# A nanobody against a Chloroflexota glutaredoxin domain-containing protein

The starting design was a nanobody (VHH) of 125 residues, modelled against a largely helical face of a glutaredoxin domain-containing protein from Chloroflexota. All structures and outcomes described here were computed, not measured by experiment.

Target sequence: MPLTLVMINRTSGCPQSTLARRILDDLGVDYVEQHYDVDPAVRERLLRWTGFLSIPTLYVADGDPAQPISPPEPITPGTSPRGIDRGSMLTEPSTDQLLAWLRKHGLTRASEWVLG

Starting design: QVQLVESGGGLVQAGGSLRLSCAASGRTDSIAAMGWFRQAPGKEREFVAAIYLLIGETYYADSVKGRFTISRDNAKNTVYLQMNSLKPEDTAVYYCAARERTPGTRGGKREFAYWGQGTQVTVSS

A model of the two together, with the target as the first chain:
Amino acid sequence: MPLTLVMINRTSGCPQSTLARRILDDLGVDYVEQHYDVDPAVRERLLRWTGFLSIPTLYVADGDPAQPISPPEPITPGTSPRGIDRGSMLTEPSTDQLLAWLRKHGLTRASEWVLG
Amino acid sequence: QVQLVESGGGLVQAGGSLRLSCAASGRTDSIAAMGWFRQAPGKEREFVAAIYLLIGETYYADSVKGRFTISRDNAKNTVYLQMNSLKPEDTAVYYCAARERTPGTRGGKREFAYWGQGTQVTVSS
Repeated sequence: MPLTLVMINRTSGCPQSTLARRILDDLGVDYVEQHYDVDPAVRERLLRWTGFLSIPTLYVADGDPAQPISPPEPITPGTSPRGIDRGSMLTEPSTDQLLAWLRKHGLTRASEWVLG
Repeated sequence: QVQLVESGGGLVQAGGSLRLSCAASGRTDSIAAMGWFRQAPGKEREFVAAIYLLIGETYYADSVKGRFTISRDNAKNTVYLQMNSLKPEDTAVYYCAARERTPGTRGGKREFAYWGQGTQVTVSS
């Protein structure tokens, strides 16, 4: 079954979320956006998962976009989730971190270089 | 829109090298990736190499890995294909192509929307 990539961000501009979106769009990766500044349930999940309102936060789901395919791996209390590969979830990644994480989940589409 | 102009093709002996260039002009801000395809007489057009312009990540067909290198010059909106250790089977018309960015909420992949006129590469034995 195909996996669903979810990206939590805000509706207002955020440089890191804008870069992540640009990378996903360039790669042609399908994803669903959720916005914590308009959806209280998204805000509560983001705070629970990251300890902050850290965006962008990306995770992999397989049906319900509110449910990662596995619980994110725990992080040491008091540490930022920034750039840490938590298995199903990745928060505030660098470009290299995002690409590696997408490859790990089979979400990149390099093999689909087809003639137009 | 976007125009692509290839250059650098020609005749070369087996084992030799050529460097192809492809300059993009027009609305280049919408381009996610550029690449090269080739078509030999009587054969289908096939993928050779591609590069994502923003992230710099490259991809190659198995038949050219280790011999060809794609690169970019973002300031000039140009990509290059360095072709080393050329073989007669590399003889083909080489086409530059560009792929537009695909917004994720719309889904699906987009095919290469823009194509150059092609440049002939002939490798003699």

Residues are numbered sequentially along each chain, not by an antibody convention.

The binder lay across two neighbouring regions of the target. One was a charged stretch of helix bearing R22, D25 and D26, together with the loop after it. There, binder R101 formed a salt bridge with D26, binder A32 and L54 rested against the helix, and the CDR3 backbone hydrogen-bonded to target D25 and D30. The other region centred on target W113, which was surrounded by binder A33, F47, A50, Y52, Y59 and F112. Nearby, binder I55 met target L99, and binder E57 paired with target R103.

## 1. Y52→R

With Y52→R in CDR2, the binder was predicted to fall far short of the starting design. The tyrosine had spanned both regions, lying against target D26, L27 and W113. With arginine, the complex could not be modelled reliably. A positive charge might seem a good partner for D26, but it probably could not replace a broad ring against leucine and tryptophan. The swap was dropped.

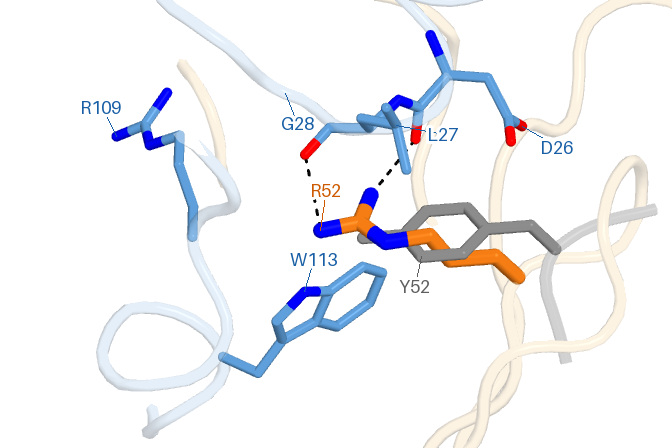
Binder Y52→R beside target D26, L27 and W113, with the old side chain in gray, the new one in orange and target residues in blue. Each close-up shows one of several predicted models, with close polar atoms joined by dashes; some don't hold up in repeat predictions, and the text doesn't count them.

## 2. R101→L

The R101→L variant, altered in CDR3, was predicted to bind much less strongly than the working design, which was still the starting one. The arginine had lain along target R22, D25 and D26 and formed a salt bridge with D26. Leucine removed a like charge from beside R22, yet gave no dependable binding geometry. The salt bridge and the long side chain were probably worth more than any repulsion cost, and R101 stayed.

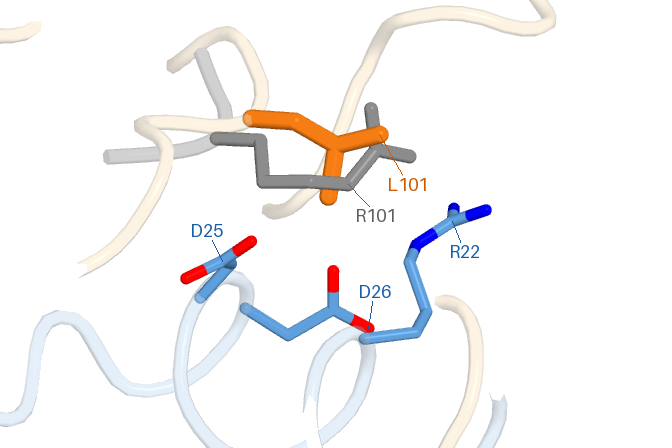
Binder R101→L with target R22, D25 and D26.

## 3. R99→A

The swap R99→A in CDR3 loosened the binder's predicted hold and was discarded. The arginine had only grazed target L27, G28 and W113, but the alanine variant could not be placed with confidence. Such light contacts do not explain the loss, although the long side chain may have helped to shape CDR3.

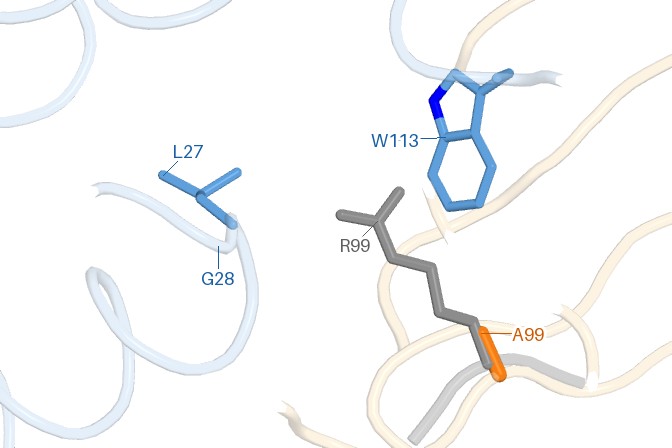
Binder R99→A with target L27, G28 and W113.

## 4. Y59→P

With Y59→P in CDR2, the modelled binder underperformed the working design. The tyrosine had rested on target A110 and W113, and no trustworthy arrangement emerged for its replacement. Proline removes the aromatic surface, restricts the backbone and lacks an amide hydrogen, so either lost packing or local distortion could have been responsible. Tyrosine was retained.

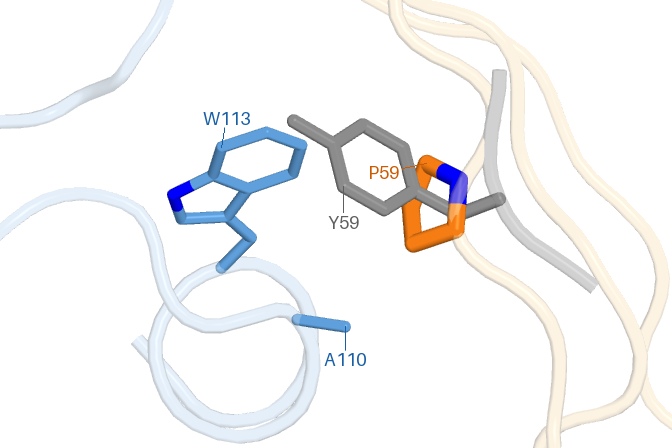
Binder Y59→P with target A110 and W113.

## 5. G104→F

The G104→F variant was expected to bind less strongly than the working design and was set aside. This CDR3 glycine had hydrogen-bonded through its backbone to target D25. With phenylalanine, the binder's position became uncertain. Glycine allows close approaches and unusual turns, and a bulky ring plausibly interfered with one or both.

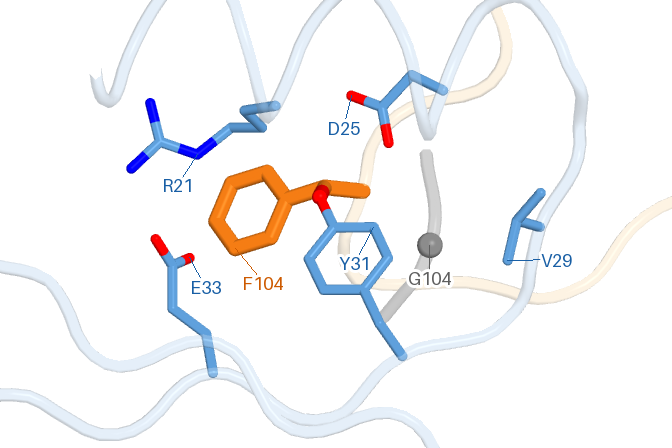
Binder G104→F with target R21, D25, V29, Y31 and E33.

## 6. A32→H

The swap A32→H in CDR1 made the computed hold far looser. Alanine's methyl group had sat against target D26, whereas the histidine variant found no convincing fit. Although histidine can hydrogen-bond to aspartate, there may have been too little room for its ring. The working design kept alanine.

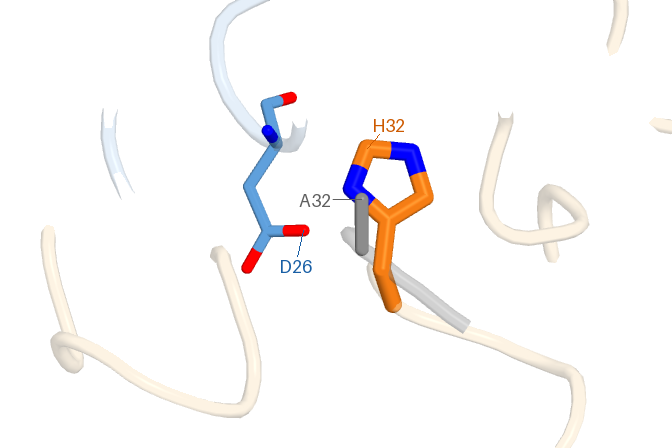
Binder A32→H with target D26.

## 7. L54→K

With L54→K in CDR2, the binder was predicted to perform far worse than the working design. Leucine had leaned on target R22, an arginine whose hydrocarbon stem can accept nonpolar packing. Lysine left the complex poorly defined, probably because it brought a positive charge toward R22 while offering a poorer packing surface. It was not carried forward.

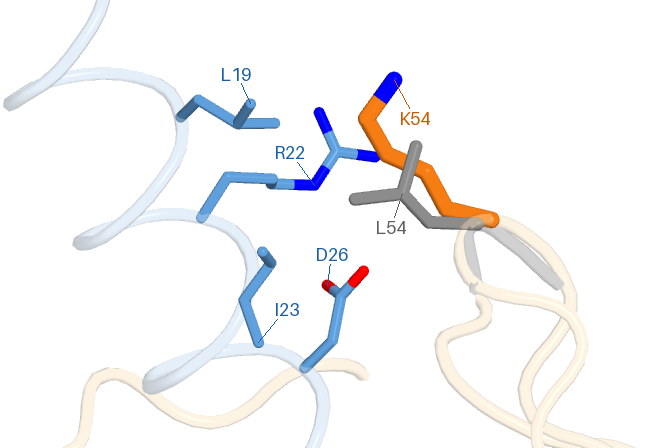
Binder L54→K with target L19, R22, I23 and D26.

## 8. R99→S

The R99→S variant was predicted to bind less strongly than the working design. In place of arginine's glancing contacts with target L27, G28 and W113, there was again no reliable model of the complex. Since both serine and alanine fell short, simply restoring polarity seemed insufficient. Length or charge may have mattered at this CDR3 position, and arginine remained.

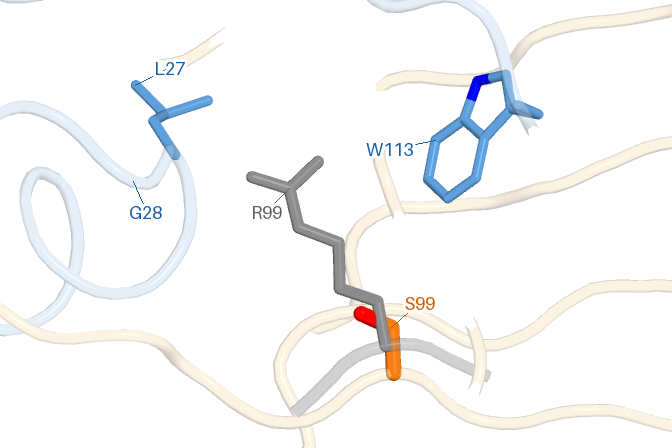
Binder R99→S with target L27, G28 and W113.

## 9. A113→E

The swap A113→E near the end of CDR3 tightened the predicted hold, and this variant became the working design. Neither alanine nor glutamate made a lasting contact with the target, but other contacts shifted. Binder R99 gained a hydrogen bond to the backbone of target D26, and binder T105 settled against target Y31. Binder T102 lost its backbone hydrogen bond with target D25, and binder E111 left target G116.

The glutamate may have acted indirectly by changing how CDR3 lay, though the contacts do not establish why the exchange was favorable.

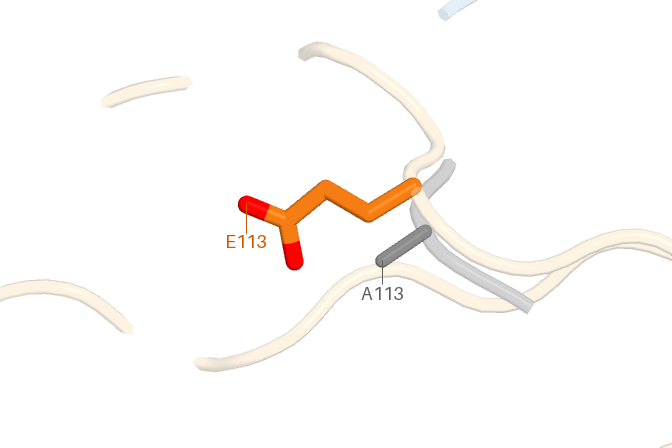
Binder A113→E, with no target residue near enough to be drawn.

## 10. R110→S

With R110→S added in CDR3, the modelled binder outperformed the working design, and the swap was kept. The arginine had hydrogen-bonded to the backbone of target L27 and G28 and pressed against G28 and R109, bringing its positive charge close to that of target R109. Serine instead lay against target E112 and W113, with a hydrogen bond to E112 and a backbone hydrogen bond to W113.

Elsewhere, the backbone of binder G108 gained a hydrogen bond to target R109 and binder I55 reached target T95, while binder F37 lost touch with target L115. The small, neutral residue probably relieved repulsion and allowed target R109 to serve as a partner for the loop.

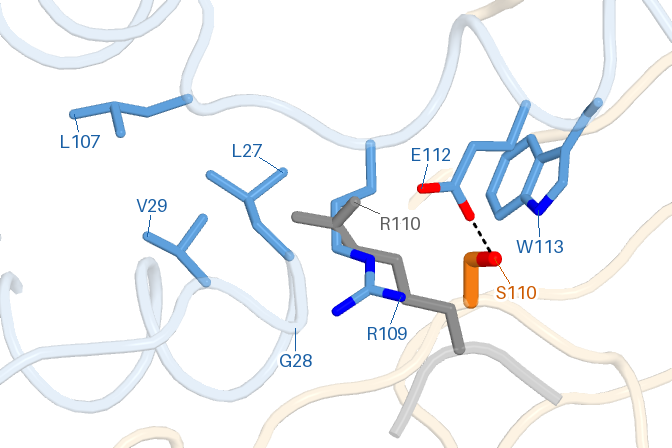
Binder R110→S with target L27, G28, R109, E112 and W113.

## 11. G108→A

The G108→A variant was predicted to bind far less strongly than the new working design. The backbone of this CDR3 glycine had hydrogen-bonded to target D30 and R109, whereas alanine merely brushed target G28 and D30. Binder T105 also came away from target Y31.

Binder A33 and R99 gained packing against target W113, and binder T102 recovered its backbone bond with target D25, but these did not compensate. Even a methyl group appeared to disturb the turn that presented the backbone to the target, and glycine stayed.

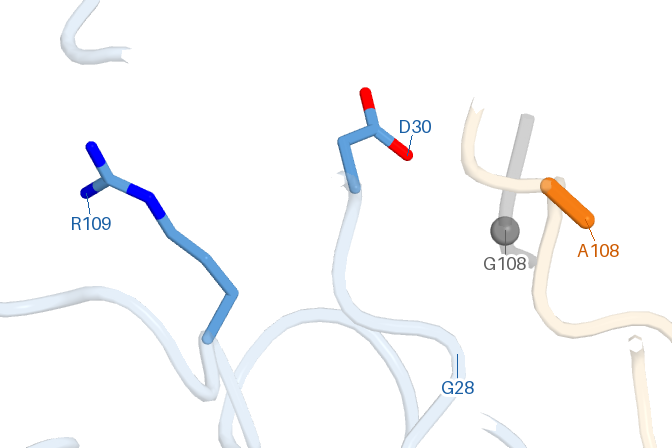
Binder G108→A with target G28, D30 and R109.

## 12. Y52→R

The swap Y52→R, now made in the binder carrying A113→E/R110→S, greatly loosened the computed hold and was again dropped. Tyrosine had still been seated against target D26, L27 and W113, and arginine once more yielded no credible placement. The changes in CDR3 had apparently not reduced the binder's reliance on this CDR2 ring.

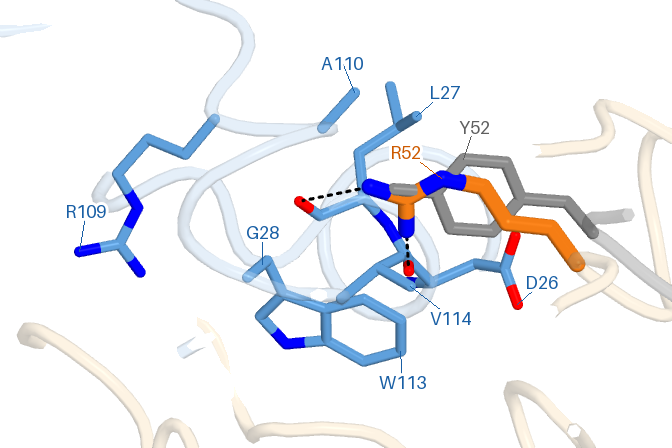
Binder Y52→R with target D26, L27, R109, W113 and V114.

## 13. L54→F

With L54→F in CDR2, the binder was predicted to surpass the working design, and it took that design's place. Leucine had met only target R22. Phenylalanine kept that contact and extended to target L19, although binder I55 lost its contact with target T95.

The larger ring probably covered more of the helix's nonpolar surface, and aromatic rings also sit well against arginine. Together with the lysine result, this suggested a site suited to hydrophobic bulk rather than positive charge.

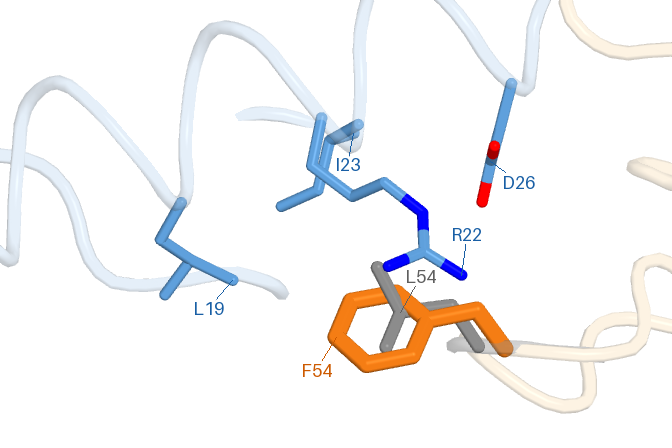
Binder L54→F with target L19, R22, I23 and D26.

## 14. Y52→T

The Y52→T variant was expected to bind much more weakly than the working design and was rejected. Without the CDR2 tyrosine against target D26, L27 and W113, no well-defined complex emerged. Threonine is neutral, so unwanted charge could not explain every loss at this position. The missing ring, with its reach across both regions of the target, was the likelier common cause.

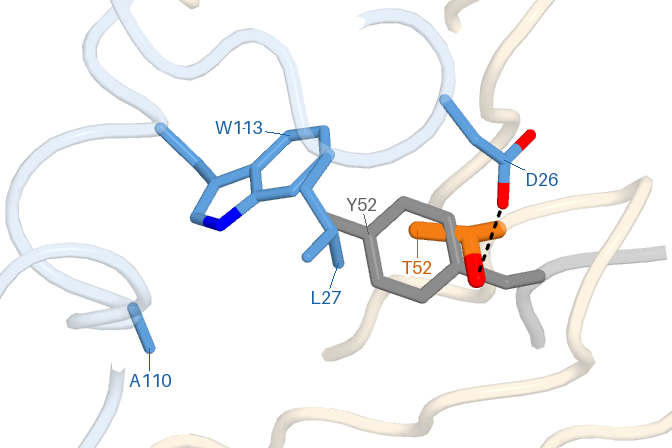
Binder Y52→T with target D26, L27, A110 and W113.

## 15. Y59→N

The swap Y59→N in CDR2 left the predicted hold far looser and was not kept. In the working design, tyrosine had rested on target A110. Asparagine instead touched target W113 and hydrogen-bonded to it. Binder F37 and R45 gained contact with target L115, as did binder I55 with target L27. However, binder F47 left target V114, and target R109 lost both its hydrogen bond from binder G108 and its packing with binder S110.

These scattered changes suggested that the ring had helped to set how the binder sat, a role that a new hydrogen bond did not replace.

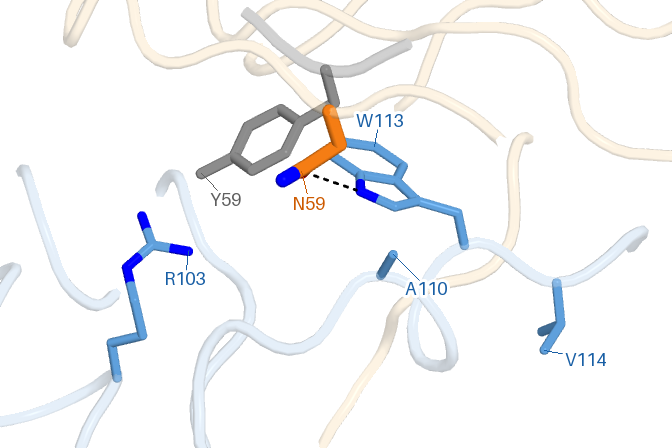
Binder Y59→N with target R103, A110, W113 and V114.

## 16. G107→F

With G107→F in CDR3, the modelled binder fell far below the working design, which kept its glycine. That glycine had scarcely reached target D30. Phenylalanine lay against D30 and made a backbone hydrogen bond to it, while binder T102 regained its backbone bond with target D25. The added contacts do not explain the result. Strain in this glycine-rich loop is one possibility.

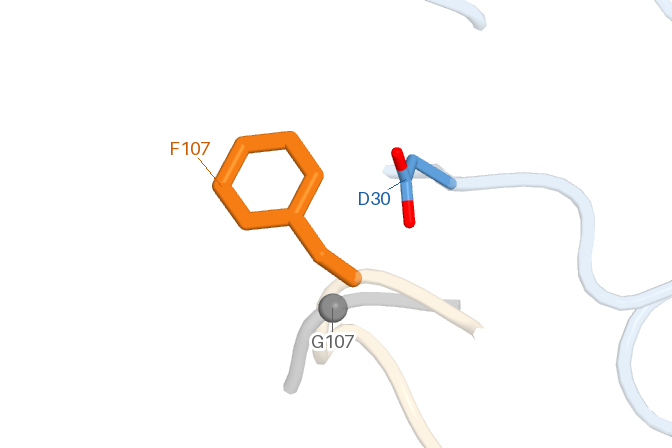
Binder G107→F with target D30.

## The final design

The best design was variant 13, which carried L54→F/R110→S/A113→E. It was predicted to be far better than the start, and its interface was modelled with moderate confidence.

Final design: QVQLVESGGGLVQAGGSLRLSCAASGRTDSIAAMGWFRQAPGKEREFVAAIYLFIGETYYADSVKGRFTISRDNAKNTVYLQMNSLKPEDTAVYYCAARERTPGTRGGKSEFEYWGQGTQVTVSS

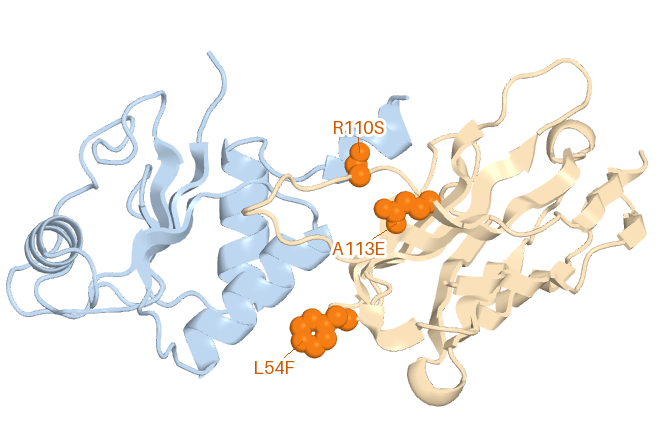
The whole final complex, with the target in pale blue, the binder in pale orange and the side chains that differ from the start as orange spheres.

## What this target wants from a binder

The predictions favored aromatic side chains in CDR2: Y52 across target D26, L27 and W113, F54 against target L19 and R22, and Y59 on target A110. Binder F47, A50 and F112 around target W113, and the salt bridge from binder E57 to target R103, also featured in the final interface, though no swap tested them.

In CDR3, the predictions favored R101 paired with target D26, arginine over small residues at position 99, and a small polar serine at 110 beside target R109 and E112. Glutamate was preferred to alanine at binder position 113, apparently for indirect reasons. Close approaches called for small residues, namely glycine at binder positions 104, 107 and 108, and alanine at 32 in CDR1.

The changes to avoid, on these predictions, were positive charge at binder positions 52, 54 or 110, loss of the CDR2 rings or of the arginines at 99 and 101, and added bulk at A32 or the CDR3 glycines, even where it created new contacts.